# Designing a minibinder for a bacterial MarR-type protein

The target was a bacterial HTH marR-type domain-containing protein.

Target sequence: MAQDPAPTPPAGADVDADALDRIVGQWRRERPDLDPSPMHVIGRISRLHWALEERLLRVFGRYDMGRGEFDVLATLRRSGAPFELNAGELSGSTMVTSGAVTKRVDRLERAGLVTRRAAEGDARGRLIRLTDQGRELIDDLVGEHLDNESHLLAGLTPDEQATLTHLLRKLGRTLPD

Starting binder: SEREEEIEEIIYLLKALKYGIENSTDDVEDAIKKGLPLSIVRKHASKLEYNIAMFESAQERLKKVLQ

This is the structural model for those sequences.
């Protein structure tokens, strides 16, 4: 039997390092001709992505938004005063299509967090800008978001975080788009 | 109370996932309407599936806490 059971996403936080050890052990017994050690890395990245995403989403939910809305607001905020970008700049920075950006902007505009205007001299250009309410909200949220991320990483020393960053960057460079 | 705090944290997670499900559903629809390659549609559908799975996981935890 050559099929590898896919790990299922865990409920809540991923604290189940023993499940990966157990799965690898099962494969070593059933197929001693194979090396299952890559599962230790790939499986943990997948479980960490799930667990970390849950912890990040809770913060966004406190502000009655999701990741997509946060990404738009954060991009506008970090662009500097007057916190205004065209849809193409937002699309490039948030890694979604311009159509997807438009739908997220529609929701944020209805919530009073951004406004839109036509760019002068460019009838196709739409400019999206934080409102005062939007700026105040994202300033609070970014602070809570980064504090949360710092707590999530606190189990690693600064040197370990730097090593992890390097290794993740190295792995990412060798993967196709 | 600890129970009330736990319920509140689960509700925050469900709220964020509501938006994620809406956005990924809209992204699938938009990709289909624009005639984008099937590989792009599948990427958006995978995000939708992921968001739904996490929503179901959070709902199951809520059921346990309310028990």
């Amino acid at each position: 039997m050559a099929q590898d059971p896919a790990p299922t996403p865990p409920a809540g936080a991923d604290v189940d390092a023993d499940a990966l050890d157990r799965i690898v052990g099962q494969w070593r017994r059933e197929r001693p001709d194979l090396d299952p050690s890559p599962m230790h890395v790939i499986g943990r990245i997948s479980r960490l992505h799930w667990a970390l995403e849950e912890r990040l989403l809770r913060v966004f939910g406190r502000y009655d938004m999701g990741r997509g809305e946060f990404d738009v607001l954060a991009t506008l905020r970090r662009s500097g005063a007057p916190f205004e970008l065209n849809a193409g700049e937002l699309s490039g920075s948030t890694m979604v299509t311009s159509g997807a950006v438009t739908k997220r902007v529609d929701r944020l505009e209805r919530a009073g967090l951004v406004t839109r205007r036509a760019a002068e001299g460019d009838a196709r250009g739409r400019l999206i800008r934080l409102t005062d309410q939007g700026r105040e909200l994202i300033d609070d949220l970014v602070g809570e978001h980064l504090d949360n991320e710092s707590h999530l990483l606190a189990g690693l020393t600064p040197d370990e975080q730097a090593t992890l960053t390097h290794l993740l960057r190295k792995l990412g460079r060798t993967l196709p788009d | 109370s600890e129970r009330e705090e736990e319920i509140e944290e689960i509700i925050y997670l469900l709220k964020a996932l509501k938006y994620g499900i809406e956005n990924s559903t809209d992204d699938v629809e938009d990709a289909i309407k624009k005639g984008l390659p099937l590989s792009i549609v599948r990427k958006h559908a995978s995000k939708l599936e992921y968001n739904i799975a996490m929503f179901e996981s959070a709902q199951e935890r809520l059921k346990k806490v309310l028990q």

All structures and binding effects here are model predictions, and experiments might show otherwise.

## 1. Y50F

Y50, on the binder's second helix, hydrogen-bonded to target H49 and lay against H49 and W50. Replacing it with phenylalanine was predicted to be beneficial, and this candidate became the reference. F50 lost the hydrogen bond but kept both neighbours and added target E53, suggesting that the ring mattered more than the hydroxyl.

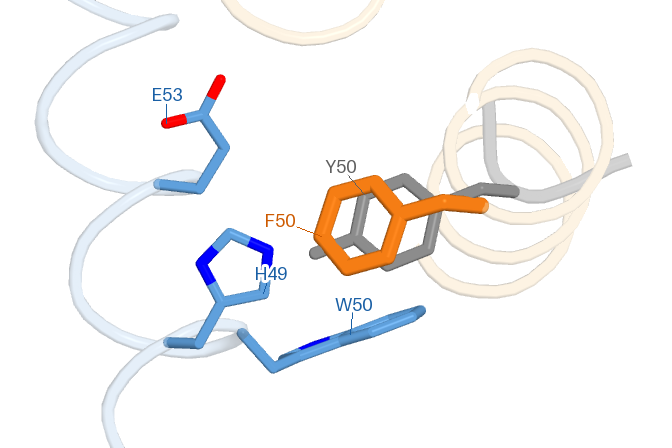
Y50F beside target H49, W50 and E53, with the old side chain gray, the new one orange and the target's residues blue. Dashes in these pictures mark polar contacts in a single prediction; the text goes by what most predictions agree on, which may be fewer bonds.

## 2. Y19F, N23D, D30E, I32K

On the binder's first helix, Y19 hydrogen-bonded to target D64 and touched the D64–G66 loop and R107. N23 hydrogen-bonded to target E69 and R107, D30 did so to T97, and I32 had no stable partner.

The candidate was predicted to bind more tightly and became the reference. F19 still covered the loop, D23 formed salt bridges with target R104 and R107 despite the nearby E69, E30 paired with K103, and K32 stayed free. Matching acids to this basic patch probably helped, although no replacement can be credited alone.

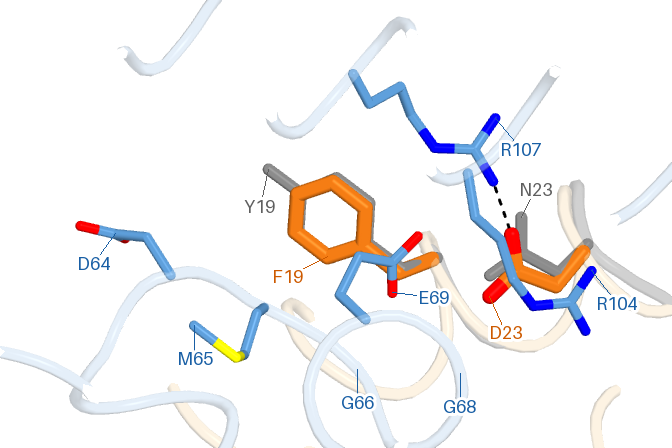
Y19F and N23D with target D64–G66, E69, R104 and R107.

## 3. A16Q

Binder A16 rested against target L57. Glutamine here was predicted to be strongly deleterious. No reliable bound arrangement emerged, plausibly because a long polar side chain could not fit where a methyl group had sat.

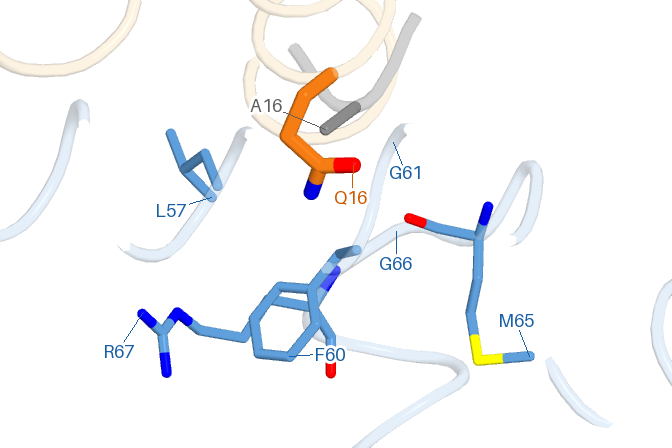
A16Q near target L57, F60, G61 and M65.

## 4. R61K

Binder R61 formed a salt bridge with target E54, close to the like-charged R58. Lysine was predicted to be neutral, so arginine stayed. K61 reproduced both interactions, and either cation seemed adequate.

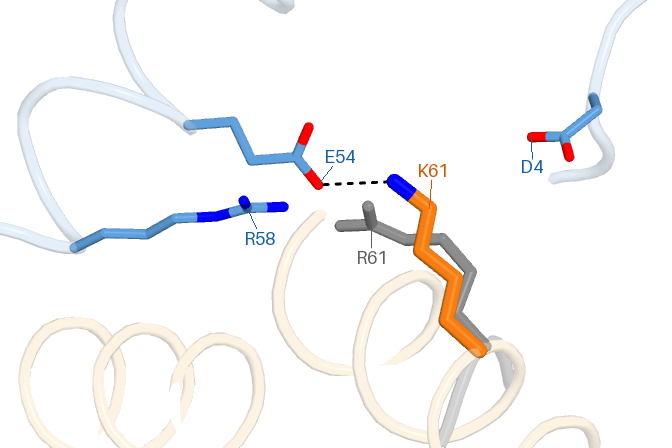
R61K with target E54 and R58.

## 5. F19V, E30D, F50Y, S57F

Binder F19 covered the target's D64–G66 loop, E30 paired with K103, and F50 and S57 both touched W50. This combination underperformed badly in silico and was dropped.

V19 retained only target G66 and R107. D30 traded K103 for a hydrogen bond to T97, Y50 lost E53, and F57 still touched W50. Binder D26 also lost its salt bridges. Thinner loop coverage and poorer charge pairing may both have contributed.

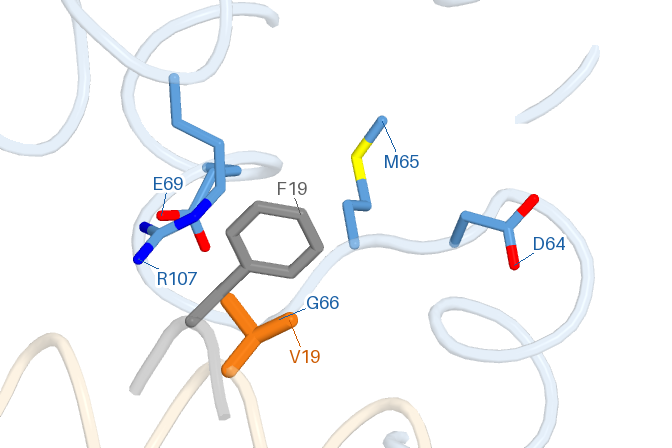
F19V beside target D64–G66, E69 and R107.

## 6. Y12Q, F19L, R61H

Binder Y12 lay across target R58, G61 and R62, F19 covered the loop, and R61 paired with E54. Together the replacements were predicted to weaken binding greatly, leaving the reference in place.

Q12 lost target R58, L19 kept only M65 and G66, and H61 had no lasting contact. The smaller side chains probably buried less surface, but the blame could not be apportioned.

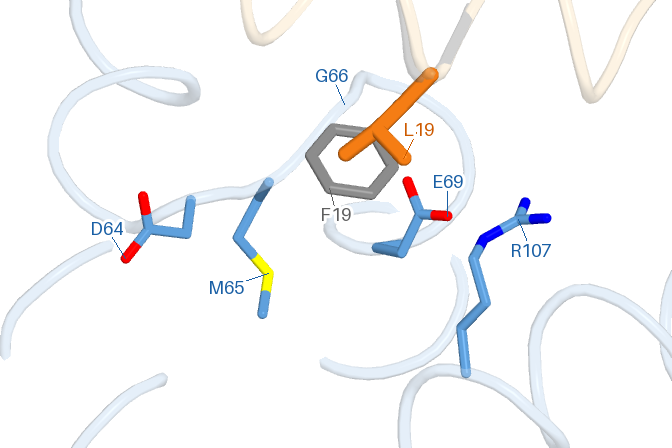
F19L beside target D64–G66, E69 and R107.

## 7. E9K, A16V, D26A, H44V

Binder E9 paired with target R62, A16 touched L57, D26 bridged K103 and R107, and H44 grazed M95. The predicted effect was strongly deleterious, and the candidate was discarded.

The complex could not be modelled with confidence. Crowding at position 16 would agree with A16Q, though losing acids opposite basic target residues could also explain it.

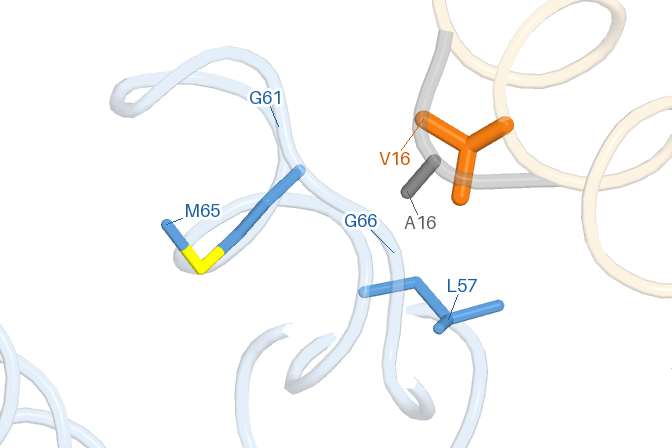
A16V near target L57, G61, M65 and G66.

## 8. E22Q, R42Q, K47Q

Binder E22 only brushed target R107, while R42 and K47 on the second helix had no persistent partners. With all three changed to glutamine, the candidate outperformed the reference in silico and took its place.

Q22 still brushed R107, and the other two remained free, so the contacts did not explain the gain. A slightly more negative binder may have suited the target's basic patches.

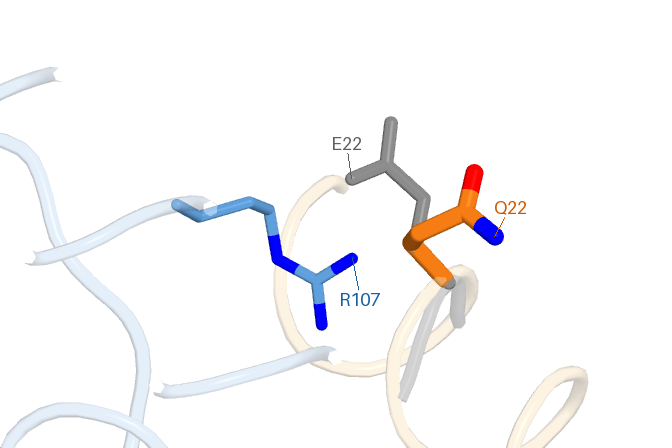
E22Q beside target R107.

## 9. A53L

Binder A53 sat against target W50. The predicted effect of leucine was neutral, and alanine was retained. L53 touched the same tryptophan, so there was apparently room for extra bulk but little to gain from it.

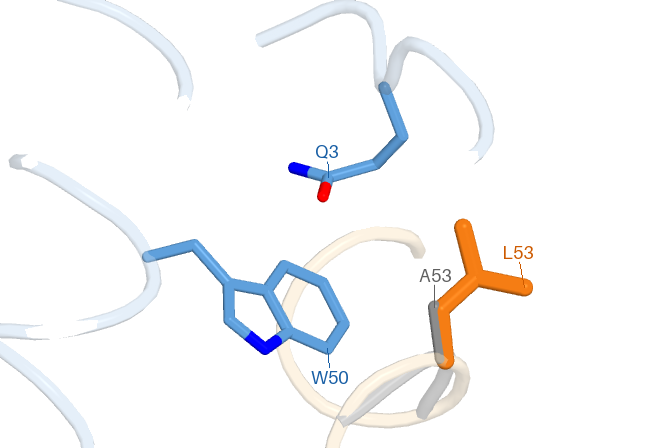
A53L beside target W50.

## 10. L13A, F19W, L36N

Binder L13 nestled against target E54 and L57, F19 covered D64–G66 and E69, and L36, in the binder's loop, skimmed T97. The candidate was predicted to bind far more weakly and was set aside.

A13 lost L57, while N36 remained peripheral. W19 hydrogen-bonded to target D64 but gave up G66 and E69, and binder K15 lost its salt bridge to D64. The new hydrogen bonding apparently could not offset the lost packing.

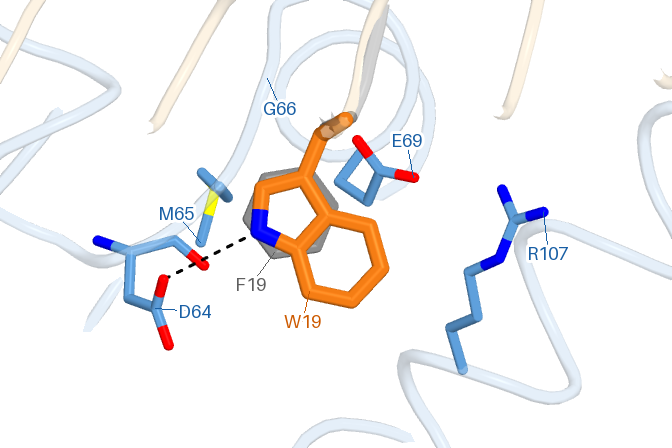
F19W with target D64–G66, E69 and R107.

## 11. E9Q

In the reference, binder E9 now leaned on target R58 without a salt bridge. Glutamine made no appreciable difference in silico and was not adopted. Q9 kept the same contact, suggesting that the negative charge was dispensable.

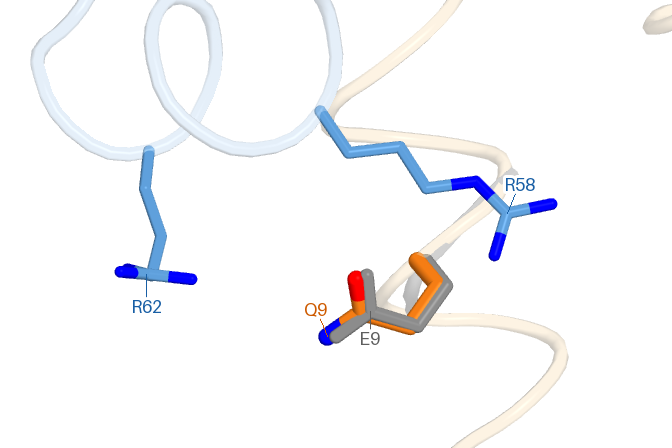
E9Q near target R58 and R62.

## 12. Q22E, D27E, E29D, F50L

Binder Q22 grazed target R107, D27 paired with R104, E29 paired with K103, and F50 touched H49, W50 and E53. These replacements were predicted to weaken binding and were not kept.

E22 remained marginal, E27 left R104 for T97 and A100, D29 lost K103, and L50 touched only W50. Binder D26 and E30 lost salt bridges too. Side-chain length, and not charge alone, seemed to matter at the basic patch, though losing the ring may also have been costly.

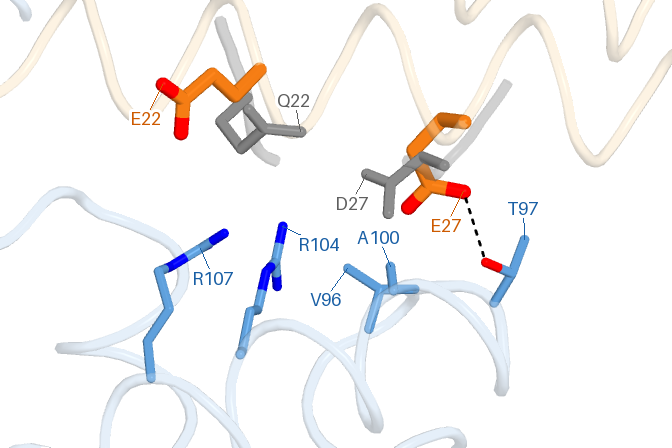
D27E and Q22E near target T97, A100, R104 and R107.

## 13. D23V

Binder D23 bridged target R104 and R107, with E69 nearby. Valine was predicted to be deleterious, so aspartate stayed. V23 still touched R104 but could form no salt bridge, and binder F19 lost target G66. The arginines' attraction to D23 probably outweighed any repulsion from E69.

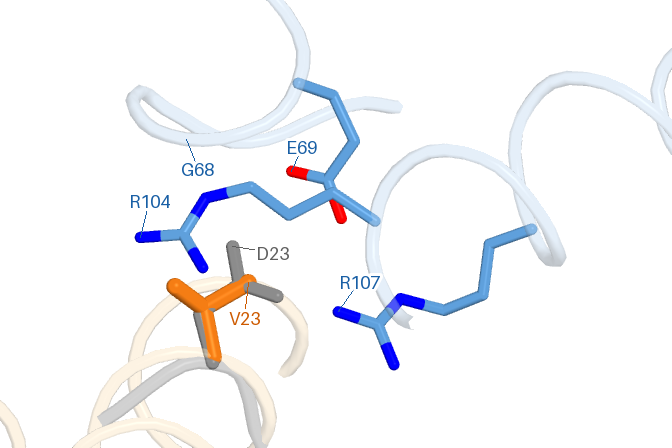
D23V with target E69, R104 and R107.

## 14. L13H, D23R, M54K

Binder L13 touched target E54 and L57, D23 paired with the arginines, and M54 lay against W50, E53 and E54. Predicted binding was much weaker, and the reference stood.

No dependable complex was obtained. R23 would have faced like charges, while H13 and K54 put polar groups into hydrophobic contacts; any of these could have been responsible.

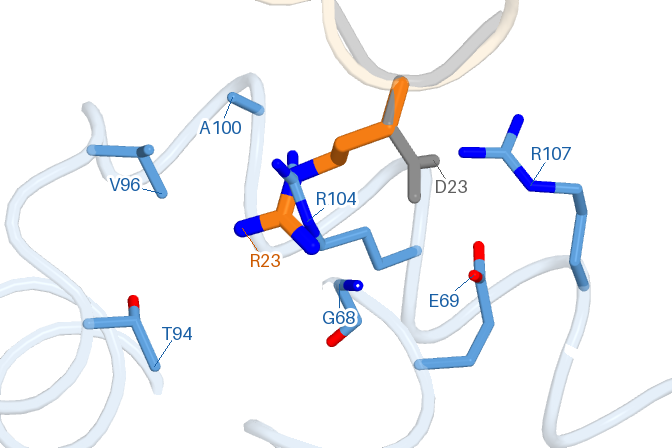
D23R, laid onto the reference's pose, near target E69, R104 and R107.

## 15. E9D, F19V, K34R

Binder E9 touched target R58, F19 covered the loop, and K34 brushed T97 and S98. This candidate underperformed in silico and was not carried forward.

D9 gained a salt bridge to target R58 and R34 stayed peripheral, but V19 again kept only G66 and R107, and binder E30 lost K103. As in candidate 5, valine was probably too small to cover the loop.

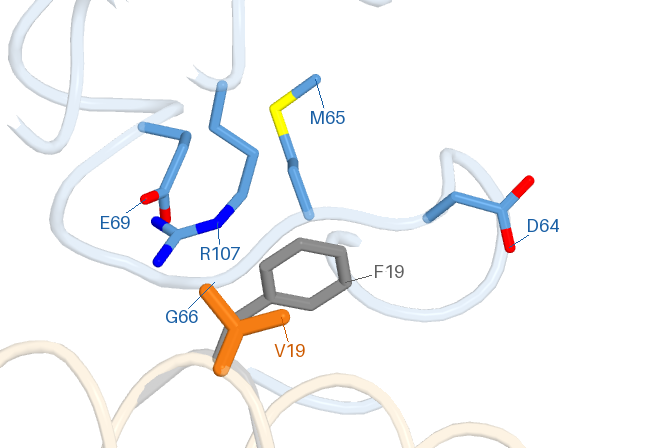
F19V with target D64–G66, E69 and R107.

## What the predictions favor

Candidate 8 was the best overall, carrying Y19F, E22Q, N23D, D30E, I32K, R42Q, K47Q and Y50F. It far outperformed the starting binder in silico, with a confidently modelled interface.

Final binder: SEREEEIEEIIYLLKALKFGIQDSTDDVEEAKKKGLPLSIVQKHASQLEFNIAMFESAQERLKKVLQ

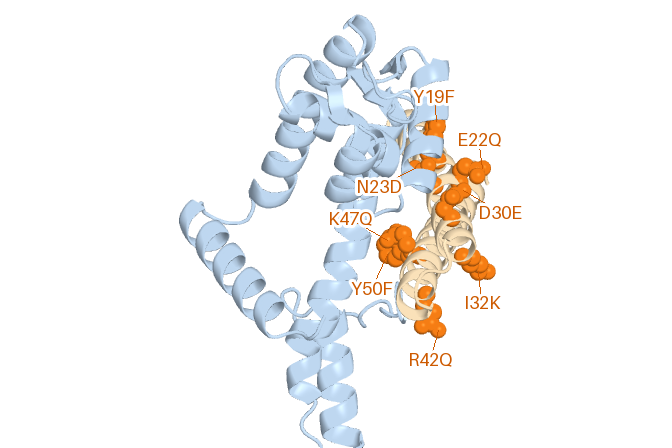
The final complex, with the target pale blue, the binder pale orange and side chains differing from the start as orange spheres.

The predictions favored hydrophobic packing around target L57, supplied by binder L13, L17 and a small A16, with Y12 covering R58, G61 and R62. At the target's D64–G66 loop they favored F19, flanked by K15 pairing with D64. Valine, leucine and tryptophan at 19 appeared only in weaker candidates, though never alone.

Around target W50 they favored F50 over tyrosine, supported by M54, S57 and either alanine or leucine at 53. Opposite target E54, arginine or lysine served at binder position 61.

The target's K103, R104 and R107 were best matched by binder D23, D26, D27, E29 and E30. The changes to avoid, by these predictions, were removing the acid at 23, enlarging position 16 and, less certainly, altering the lengths of the neighbouring acids or giving up packing at 12, 13 and 19.